Substitutions in a minibinder against a Sphingobium acyltransferase

The target is an acyltransferase from Sphingobium, possibly a single domain of the enzyme. The site spans loops and short stretches of strand, mixing aromatic and aliphatic side chains with charged residues and exposed backbone.

Target sequence: MRMGVAIRRFAIPGFVHSLYHLFAGRAIVSPRAELEWSRLLKIGRRSQISSFVKIKASEGPVRIGERTDIGCGVFIAGHSHGIVIGDDCLISPNVSIIGVNYRYDRADRLIREQGLQSGGPTSIGNNVWIGAGAVILDNSQIEDGAIIAPNAVVSGRVPAMSVMSGNPAKLVFTRR

Starting binder, 64 residues: MRERNITIEFDPDSEEEKELAKELFKRMSAAPNQEALMGDGLVPASLSFDAEEGRMDFVLKPKN

The predicted pose of the binder on its target:
Amino acid sequence: MRMGVAIRRFAIPGFVHSLYHLFAGRAIVSPRAELEWSRLLKIGRRSQISSFVKIKASEGPVRIGERTDIGCGVFIAGHSHGIVIGDDCLISPNVSIIGVNYRYDRADRLIREQGLQSGGPTSIGNNVWIGAGAVILDNSQIEDGAIIAPNAVVSGRVPAMSVMSGNPAKLVFTRR
Amino acid sequence: MRERNITIEFDPDSEEEKELAKELFKRMSAAPNQEALMGDGLVPASLSFDAEEGRMDFVLKPKN
């Protein structure tokens, strides 16, 4: 086990993360949030990270824009293709934004032995509202002004101003 | 500081879209309470649905 990785994940107090992001990016981060120390994590001005949020940014970049609220219990897992969340978004509690999955394309091997992969970048545009408990899978592109209903499971492209619901998520209607 | 006002417009002349909008309103209105329980999030301050105008409104405010 690498000692440096373990220290980074377990030994850094939450108030240090809060102070760093307050001074470096002018974002408010709850001391109860668990953010990996990584230069690949960027949080824009006036954004808020609520309690019990977990962000993994050691394996790939995670960028959050300005004035974006990340609700309690949200999980963000970055990987090589990265995760981008734009400006003015509302990410409701317990949303998962996922940039990685296990490979499973070899039936003659255990899933955990096939490693991790990203099917592509996950991006959330500006002014997006993601409802509580929704899951945003890797290689998802949610365009500006979209609304994702609670507990929806999204993959692929969500056109601008779309309202999506269900698992798998389907268009409900387009905002006027 | 982080009051959110969200307006969702739909076609008031489409019965199908009105029914879908009503269902969306129910789901979005029901979901937000975990942040209120934790004390550091947004809670519903005003929720409205107007089928004749084809709009619904969510006003979310910090608890305090």
């Amino acid at each position: 086990m690498r000692m440096g990785v373990a220290i980074r994940r377990f030994a850094i107090p939450g108030f240090v993360h809060s102070l760093y992001h307050l001074f470096a990016g002018r974002a408010i981060v709850s001391p109860r949030a668990e953010l990996e120390w990584s230069r690949l994590l960027k949080i824009g001005r006036r954004s808020q990270i609520s309690s019990f949020v977990k962000i993994k940014a050691s394996e790939g970049p995670v960028r959050i824009g300005e004035r974006t609220d990340i609700g309690c219990g949200v999980f963000i897992a970055g990987h090589s293709h990265g995760i981008v969340i734009g400006d003015d978004c509302l990410i409701s509690p317990n949303v998962s934004i996922i940039g990685v999955n296990y490979r499973y394309d070899r039936a003659d091997r255990l899933i955990r032995e096939q490693g991790l992969q990203s099917g592509g970048p996950t991006s959330i545009g500006n002014n997006v509202w993601i409802g509580a408990g929704a899951v945003i899978l890797d290689n998802s592109q949610i365009e500006d002004g979209a609304i994702i209903a609670p507990n929806a499971v999204v993959s692929g492209r969500v056109p601008a101003m779309s309202v999506m619901s269900g698992n798998p998520a389907k268009l409900v209607f387009t905002r006027r | 500081m982080r009051e959110r006002n969200i307006t969702i417009e739909f076609d008031p002349d489409s019965e199908e879209e009105k029914e879908l909008a009503k269902e969306l309103f129910k789901r979005m209105s029901a979901a937000p309470n975990q942040e209120a329980l934790m004390g550091d999030g947004l809670v519903p301050a005003s929720l409205s649905f107007d089928a004749e105008e084809g709009r619904m409104d969510f006003v979310l405010k910090p608890k305090n």

All structures and effects on binding described here come from computation, and none has been measured. Every substitution is in the binder, and each mutant is built on the running best and compared with it.

The first mutant is p.Leu42Tyr, in the second strand, where leucine only grazes target Asp69 and Leu90. Predicted binding is reduced. The tyrosine does form a hydrogen bond with target Asp69, so the contacts alone do not explain the loss.

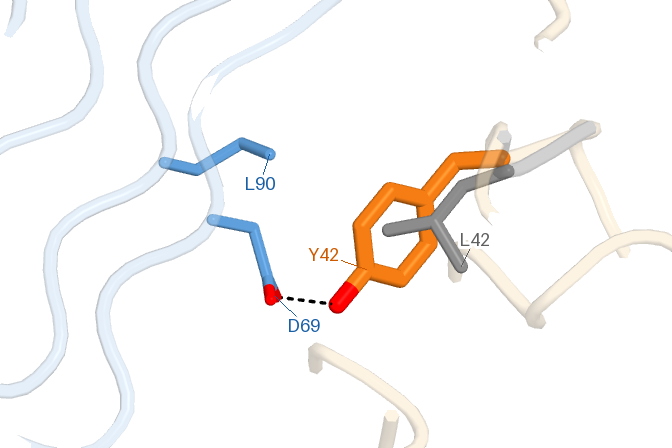
Binder p.Leu42Tyr beside target Asp69 and Leu90, with the old side chain gray, the new one orange and target residues blue. The close-ups each come from a single predicted structure, whose polar contacts are dashed; the text counts only contacts that most of the models share.

In the helix, p.Gln34Ala shortens a glutamine that rests against target Pro93. Predicted binding is essentially unchanged, and the starting design stays. Alanine makes no lasting contact, but neighboring binder Glu35 now reaches target Cys72, which may compensate.

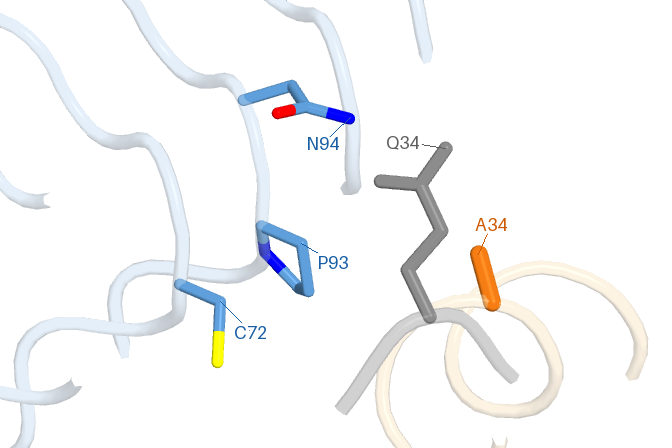
Binder p.Gln34Ala with target Cys72, Pro93 and Asn94.

The substitution p.Arg4Asn replaces a first-strand arginine that forms a salt bridge with target Asp69 and hydrogen bonds to the backbone of target Arg67, Asp88 and Cys89. This mutant is less likely to bind, by the model. It cannot be placed reliably on the target. Asparagine probably lacks both the reach and the charge to maintain the network around the guanidinium group.

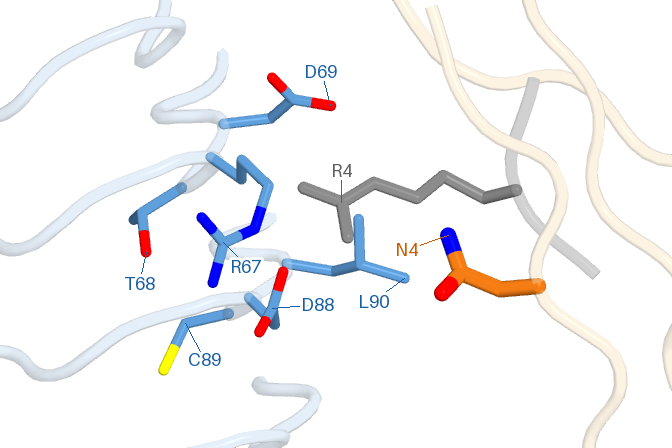
Binder p.Arg4Asn among target Arg67, Asp69, Asp88 and Cys89.

In the third strand, p.Phe58Asn + p.Leu60Phe changes a phenylalanine lying against target Trp129 and a leucine just within reach of target Leu90 and Trp129. The pair comes out behind in the prediction. Binder Asn58 still meets target Trp129, binder Phe60 contacts target Leu90, and binder Asp40 settles against target Ser51. Trading an aromatic ring for an amide beside tryptophan is a plausible cost, though the two substitutions cannot be separated.

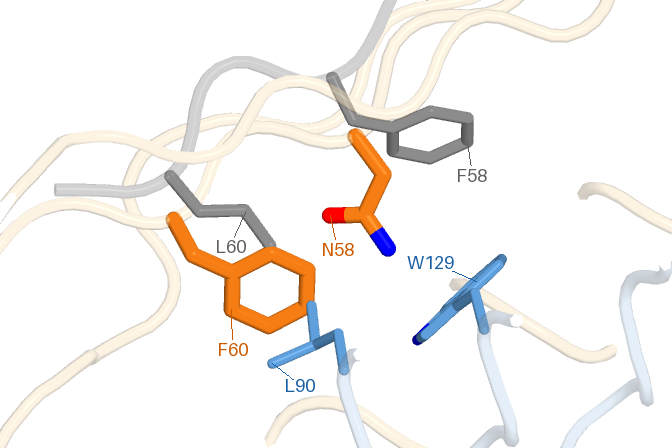
Binder p.Phe58Asn + p.Leu60Phe with target Leu90 and Trp129.

Next, p.Asp11Tyr alters a loop aspartate that makes a salt bridge with target Arg176. The result is a poorer predicted binder. Tyrosine lies against the same arginine, but that contact apparently does not repay the lost charge pairing.

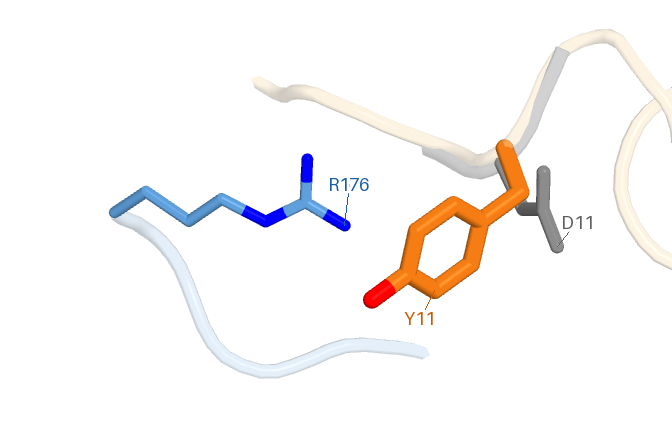
Binder p.Asp11Tyr near target Arg176, with the old binder superposed on the new pose.

The mutant p.Phe10Trp + p.Asp40Tyr changes two loops. Binder Phe10 sits against target Phe173, while binder Asp40 hydrogen bonds to the side chain and backbone of target Ser51. Predicted binding is reduced. No trustworthy arrangement of the complex emerges, so the cause is uncertain: either larger ring might crowd the interface, or the serine's hydrogen bonds might be lost.

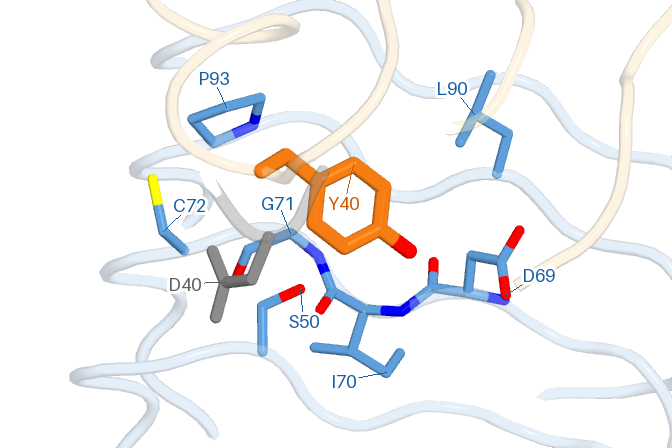
Binder p.Asp40Tyr, overlaid on the earlier pose, near target Ser50, Asp69, Cys72 and Leu90.

Back in the helix, p.Met28Val replaces a methionine touching target Trp129 and Pro150. The substitution is predicted to diminish binding. Valine keeps both partners, but being shorter and beta-branched, it may fill the space less well and suit the helix less.

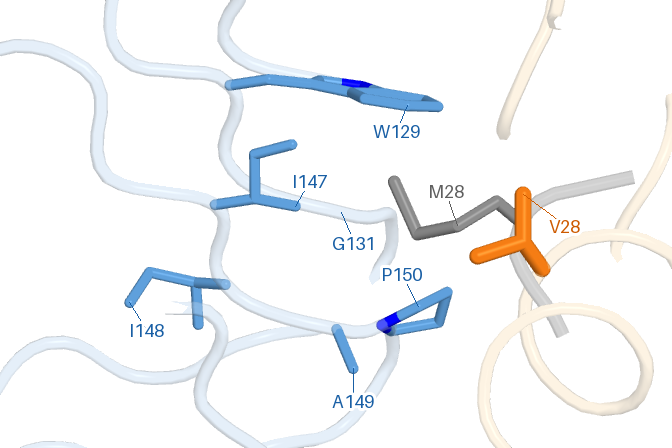
Binder p.Met28Val with target Trp129, Gly131 and Pro150.

Near the amino terminus, p.Arg2Asn removes an arginine that pairs with target Asp69. Predicted binding stays about level, and the substitution is not kept. Asparagine only brushes target Arg46, Gln48 and Asp69. This salt bridge seems dispensable, perhaps because binder Arg4 engages the same aspartate.

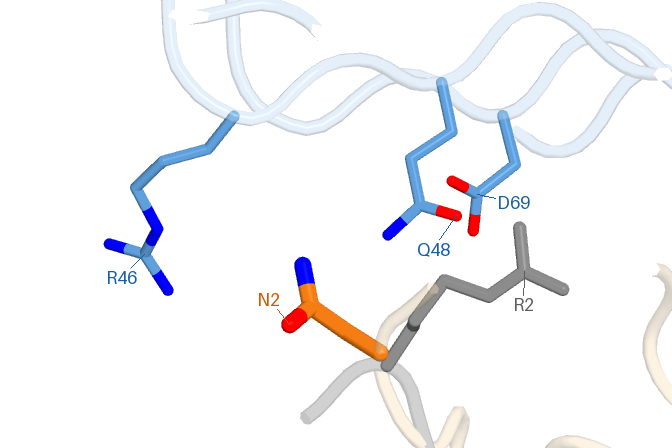
Binder p.Arg2Asn with target Arg46, Gln48 and Asp69.

In the first strand, p.Glu9Gln neutralizes a glutamate lying alongside target Arg176. The prediction shows no real change in binding, so the starting design remains the running best. Glutamine makes only glancing contact with target Phe173, Arg175 and Arg176, suggesting that the charge here contributes little.

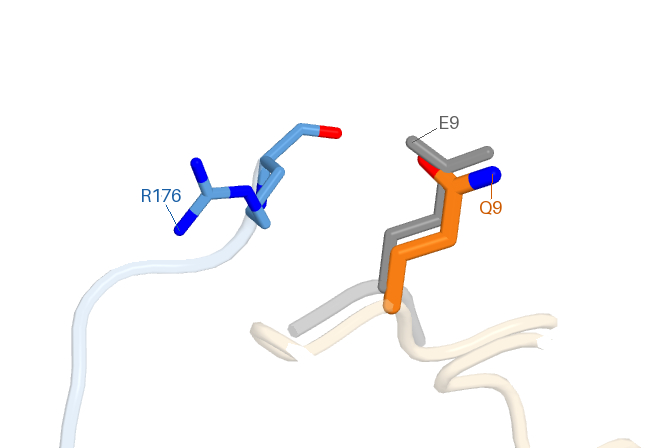
Binder p.Glu9Gln beside target Arg176.

The substitution p.Leu20Gly strips the side chain from a helix position that contacts target Val172. Predicted binding is improved, and this mutant becomes the running best. Glycine scarcely reaches target Val172 and Phe173, but farther along the helix binder Met28 gains contact with target Gly131, and binder Glu35 with target Cys72. Glycine usually destabilizes a helix, so the gain may come from letting this one seat differently once the leucine is gone.

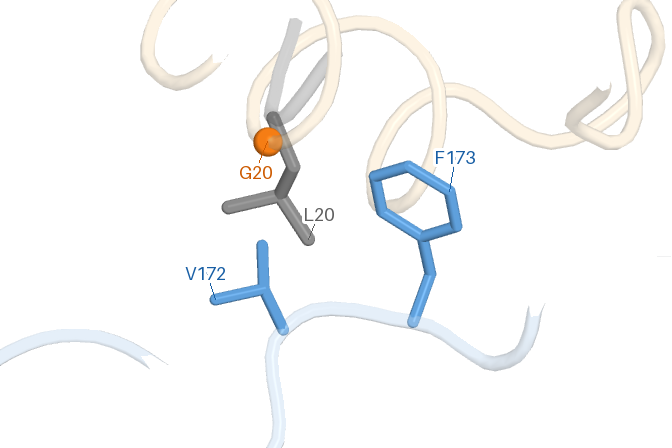
Binder p.Leu20Gly with target Val172 and Phe173.

On this background comes p.Leu42Tyr again, with the leucine still at the fringe of target Asp69 and Leu90. The mutant comes out far behind in the prediction. Tyrosine finds no stable partner. Binder Ile8 gains contact with target Arg175, but binder Met1 leaves target Gln48, and hydrogen bonds disappear from binder Arg4 to the target Cys89 backbone and from binder Gln34 to target Asn94. Such scattered losses suggest that the whole binder shifts.

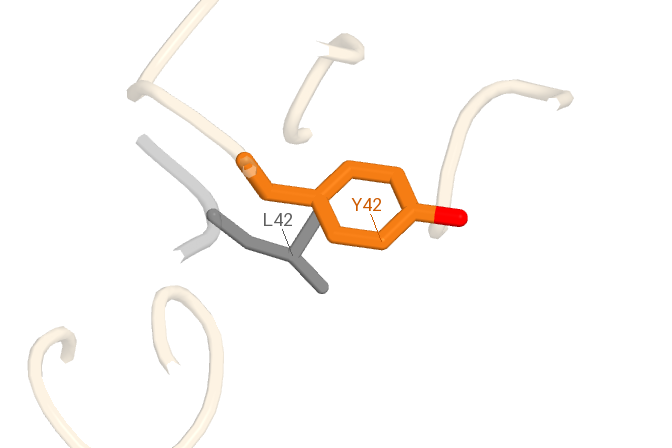
Binder p.Leu42Tyr, with the old binder superposed on the new pose.

The substitution p.Pro32Leu replaces a helix proline that abuts target Ala132. It is predicted to boost binding and is carried forward with p.Leu20Gly. Leucine reaches target Trp129, and binder Ala31 now meets target Pro150. Hydrogen bonds from binder Arg27 and Gln34 to target Ser165 and Asn94, respectively, are lost, as is the contact of binder Glu35 with target Cys72. Nonpolar packing and a more regular helix probably outweigh those losses.

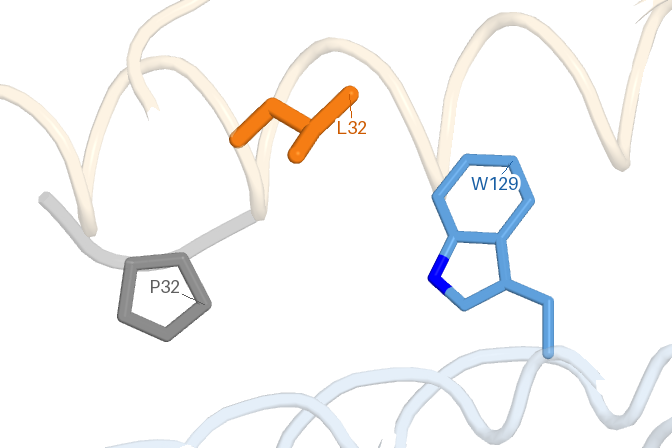
Binder p.Pro32Leu near target Trp129, with the old binder superposed on the new pose.

With p.Phe10Ser + p.Ala31Ile, the binder changes a phenylalanine touching target Phe173 and an alanine touching target Pro150. This is a much poorer predicted binder. Both positions keep their partners, and binder Met56 reaches target Phe173. However, binder Glu17, Arg27 and Met28 part from target Phe173, Pro150 and Gly131, respectively. The helix may be displaced by the missing ring, the bulkier isoleucine, or both.

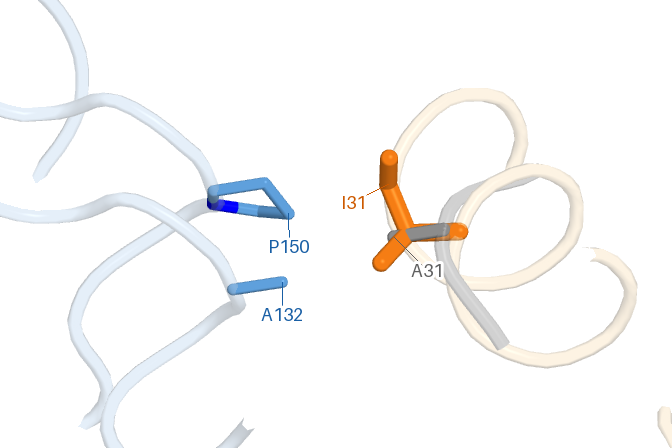
Binder p.Ala31Ile with target Ala132 and Pro150.

In the first strand, p.Thr7Glu changes a threonine whose backbone hydrogen bonds to target Arg175. Predicted binding is about the same, and threonine stays. Glutamate preserves the bond, as one would expect of a main-chain interaction.

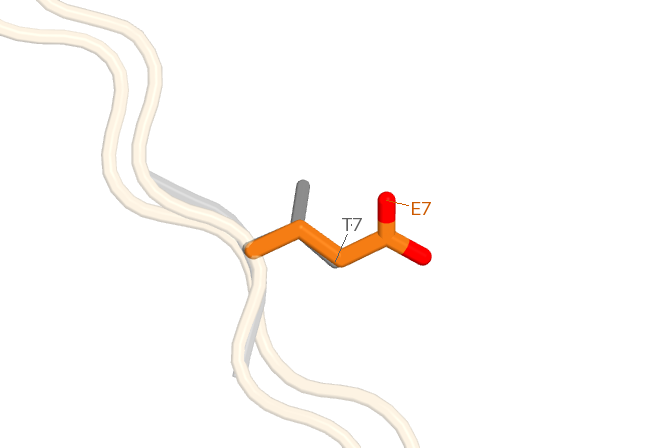
Binder p.Thr7Glu in close-up.

The mutant p.Gly39Pro + p.Leu42Tyr changes a loop glycine with no persistent target contact and the leucine, which now rests on target Leu90. It comes out ahead in the prediction and becomes the running best. Proline lies against target Phe52 and Cys72, while tyrosine contacts target Asp69 and Leu90 and hydrogen bonds to the aspartate. Binder Met38 gains target Cys72 and binder Arg27 regains its bond to target Ser165, although binder Met1 loses target Asp69 and binder Arg2 loses packing on target Arg67 and a bond to the target Arg46 backbone. Since tyrosine alone reduces predicted binding on both earlier backgrounds, proline may shape the loop to accommodate it. But proline is never tested alone, and binder Leu32 is also new since those mutants.

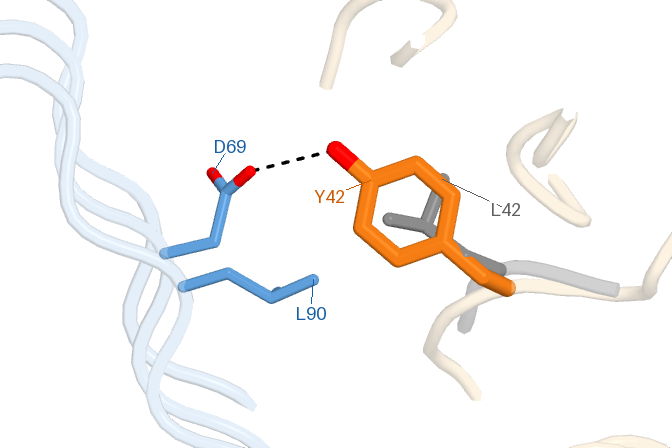
Binder p.Leu42Tyr with target Asp69 and Leu90.

The substitution p.Thr7Asn revisits the threonine bonded through its backbone to target Arg175. Predicted binding is effectively unchanged, and the running best stands. That bond persists, again suggesting that the side chain matters little. Hydrogen bonds from binder Met1 to target Gln48 and from binder Arg27 to target Ser165 drop out at no evident cost.

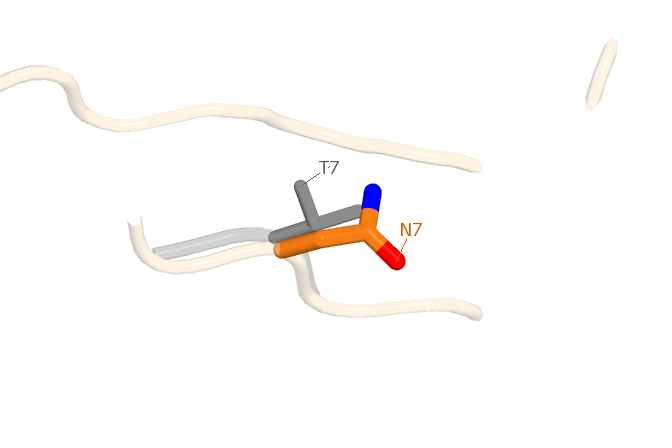
Binder p.Thr7Asn in close-up.

In p.Glu17Trp + p.Leu60Met, the old residues are a helix glutamate lying against target Phe173 and a strand leucine that skims target Leu90. The mutant is far less likely to bind, by the model. Its position on the target is too uncertain for contacts to be read. Tryptophan may overcrowd the area around target Phe173, but a contribution from methionine cannot be excluded.

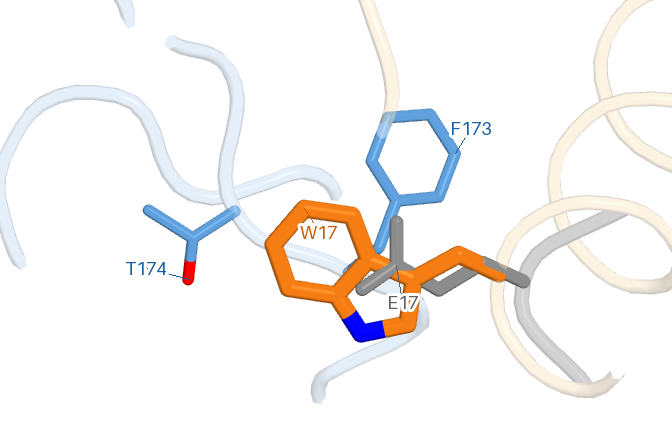
Binder p.Glu17Trp with target Phe173 and Thr174.

The best design overall carries p.Leu20Gly + p.Pro32Leu + p.Gly39Pro + p.Leu42Tyr. It is a far better predicted binder than the start, and its interface is modelled with confidence.

Final sequence: MRERNITIEFDPDSEEEKEGAKELFKRMSAALNQEALMPDGYVPASLSFDAEEGRMDFVLKPKN

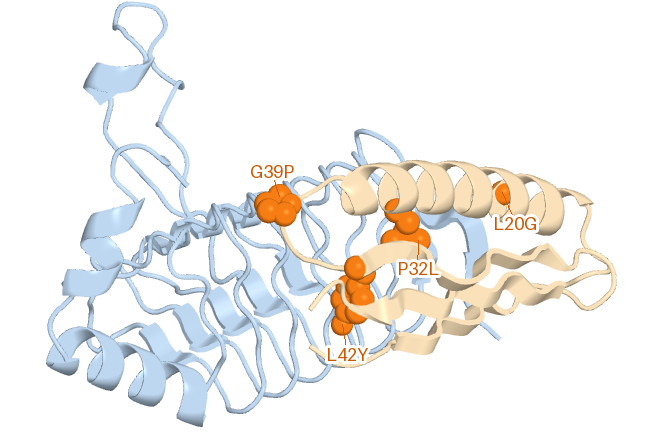
The final complex, with the target pale blue, the binder pale orange and side chains that differ from the start as orange spheres.

Against this target, the predictions favor a broad nonpolar face. Binder Ile6, Ile8, Met28, Leu32 and Phe58 gather around target Trp129, while binder Ile8, Phe10, Glu17 and Ala21 cover target Phe173. Binder Leu24 meets target Ala149 and Val163, and binder Arg27, Met28 and Ala31 meet target Pro150. Along the binder helix, the preferences are glycine over leucine at 20, methionine over valine at 28, and leucine over proline at 32.

The favored polar anchors are a long, positive side chain at binder position 4, reaching target Asp69 and nearby backbone, and probably a small hydrogen-bond acceptor at 40 for target Ser51. Binder Tyr42 is favored only in the design that also has Leu32 and Pro39, the latter covering target Phe52 and Cys72. Binder positions 2, 7, 9 and 34 tolerate the substitutions tried.

The predictions argue against asparagine at binder position 4, tyrosine at 42 on its own, and tyrosine at 11, although the Asp11 salt bridge is absent from the final interface. With less certainty, because the evidence comes from paired substitutions, they also discourage replacing binder Phe10 or Phe58 and adding bulk at binder positions 17, 31 and 40.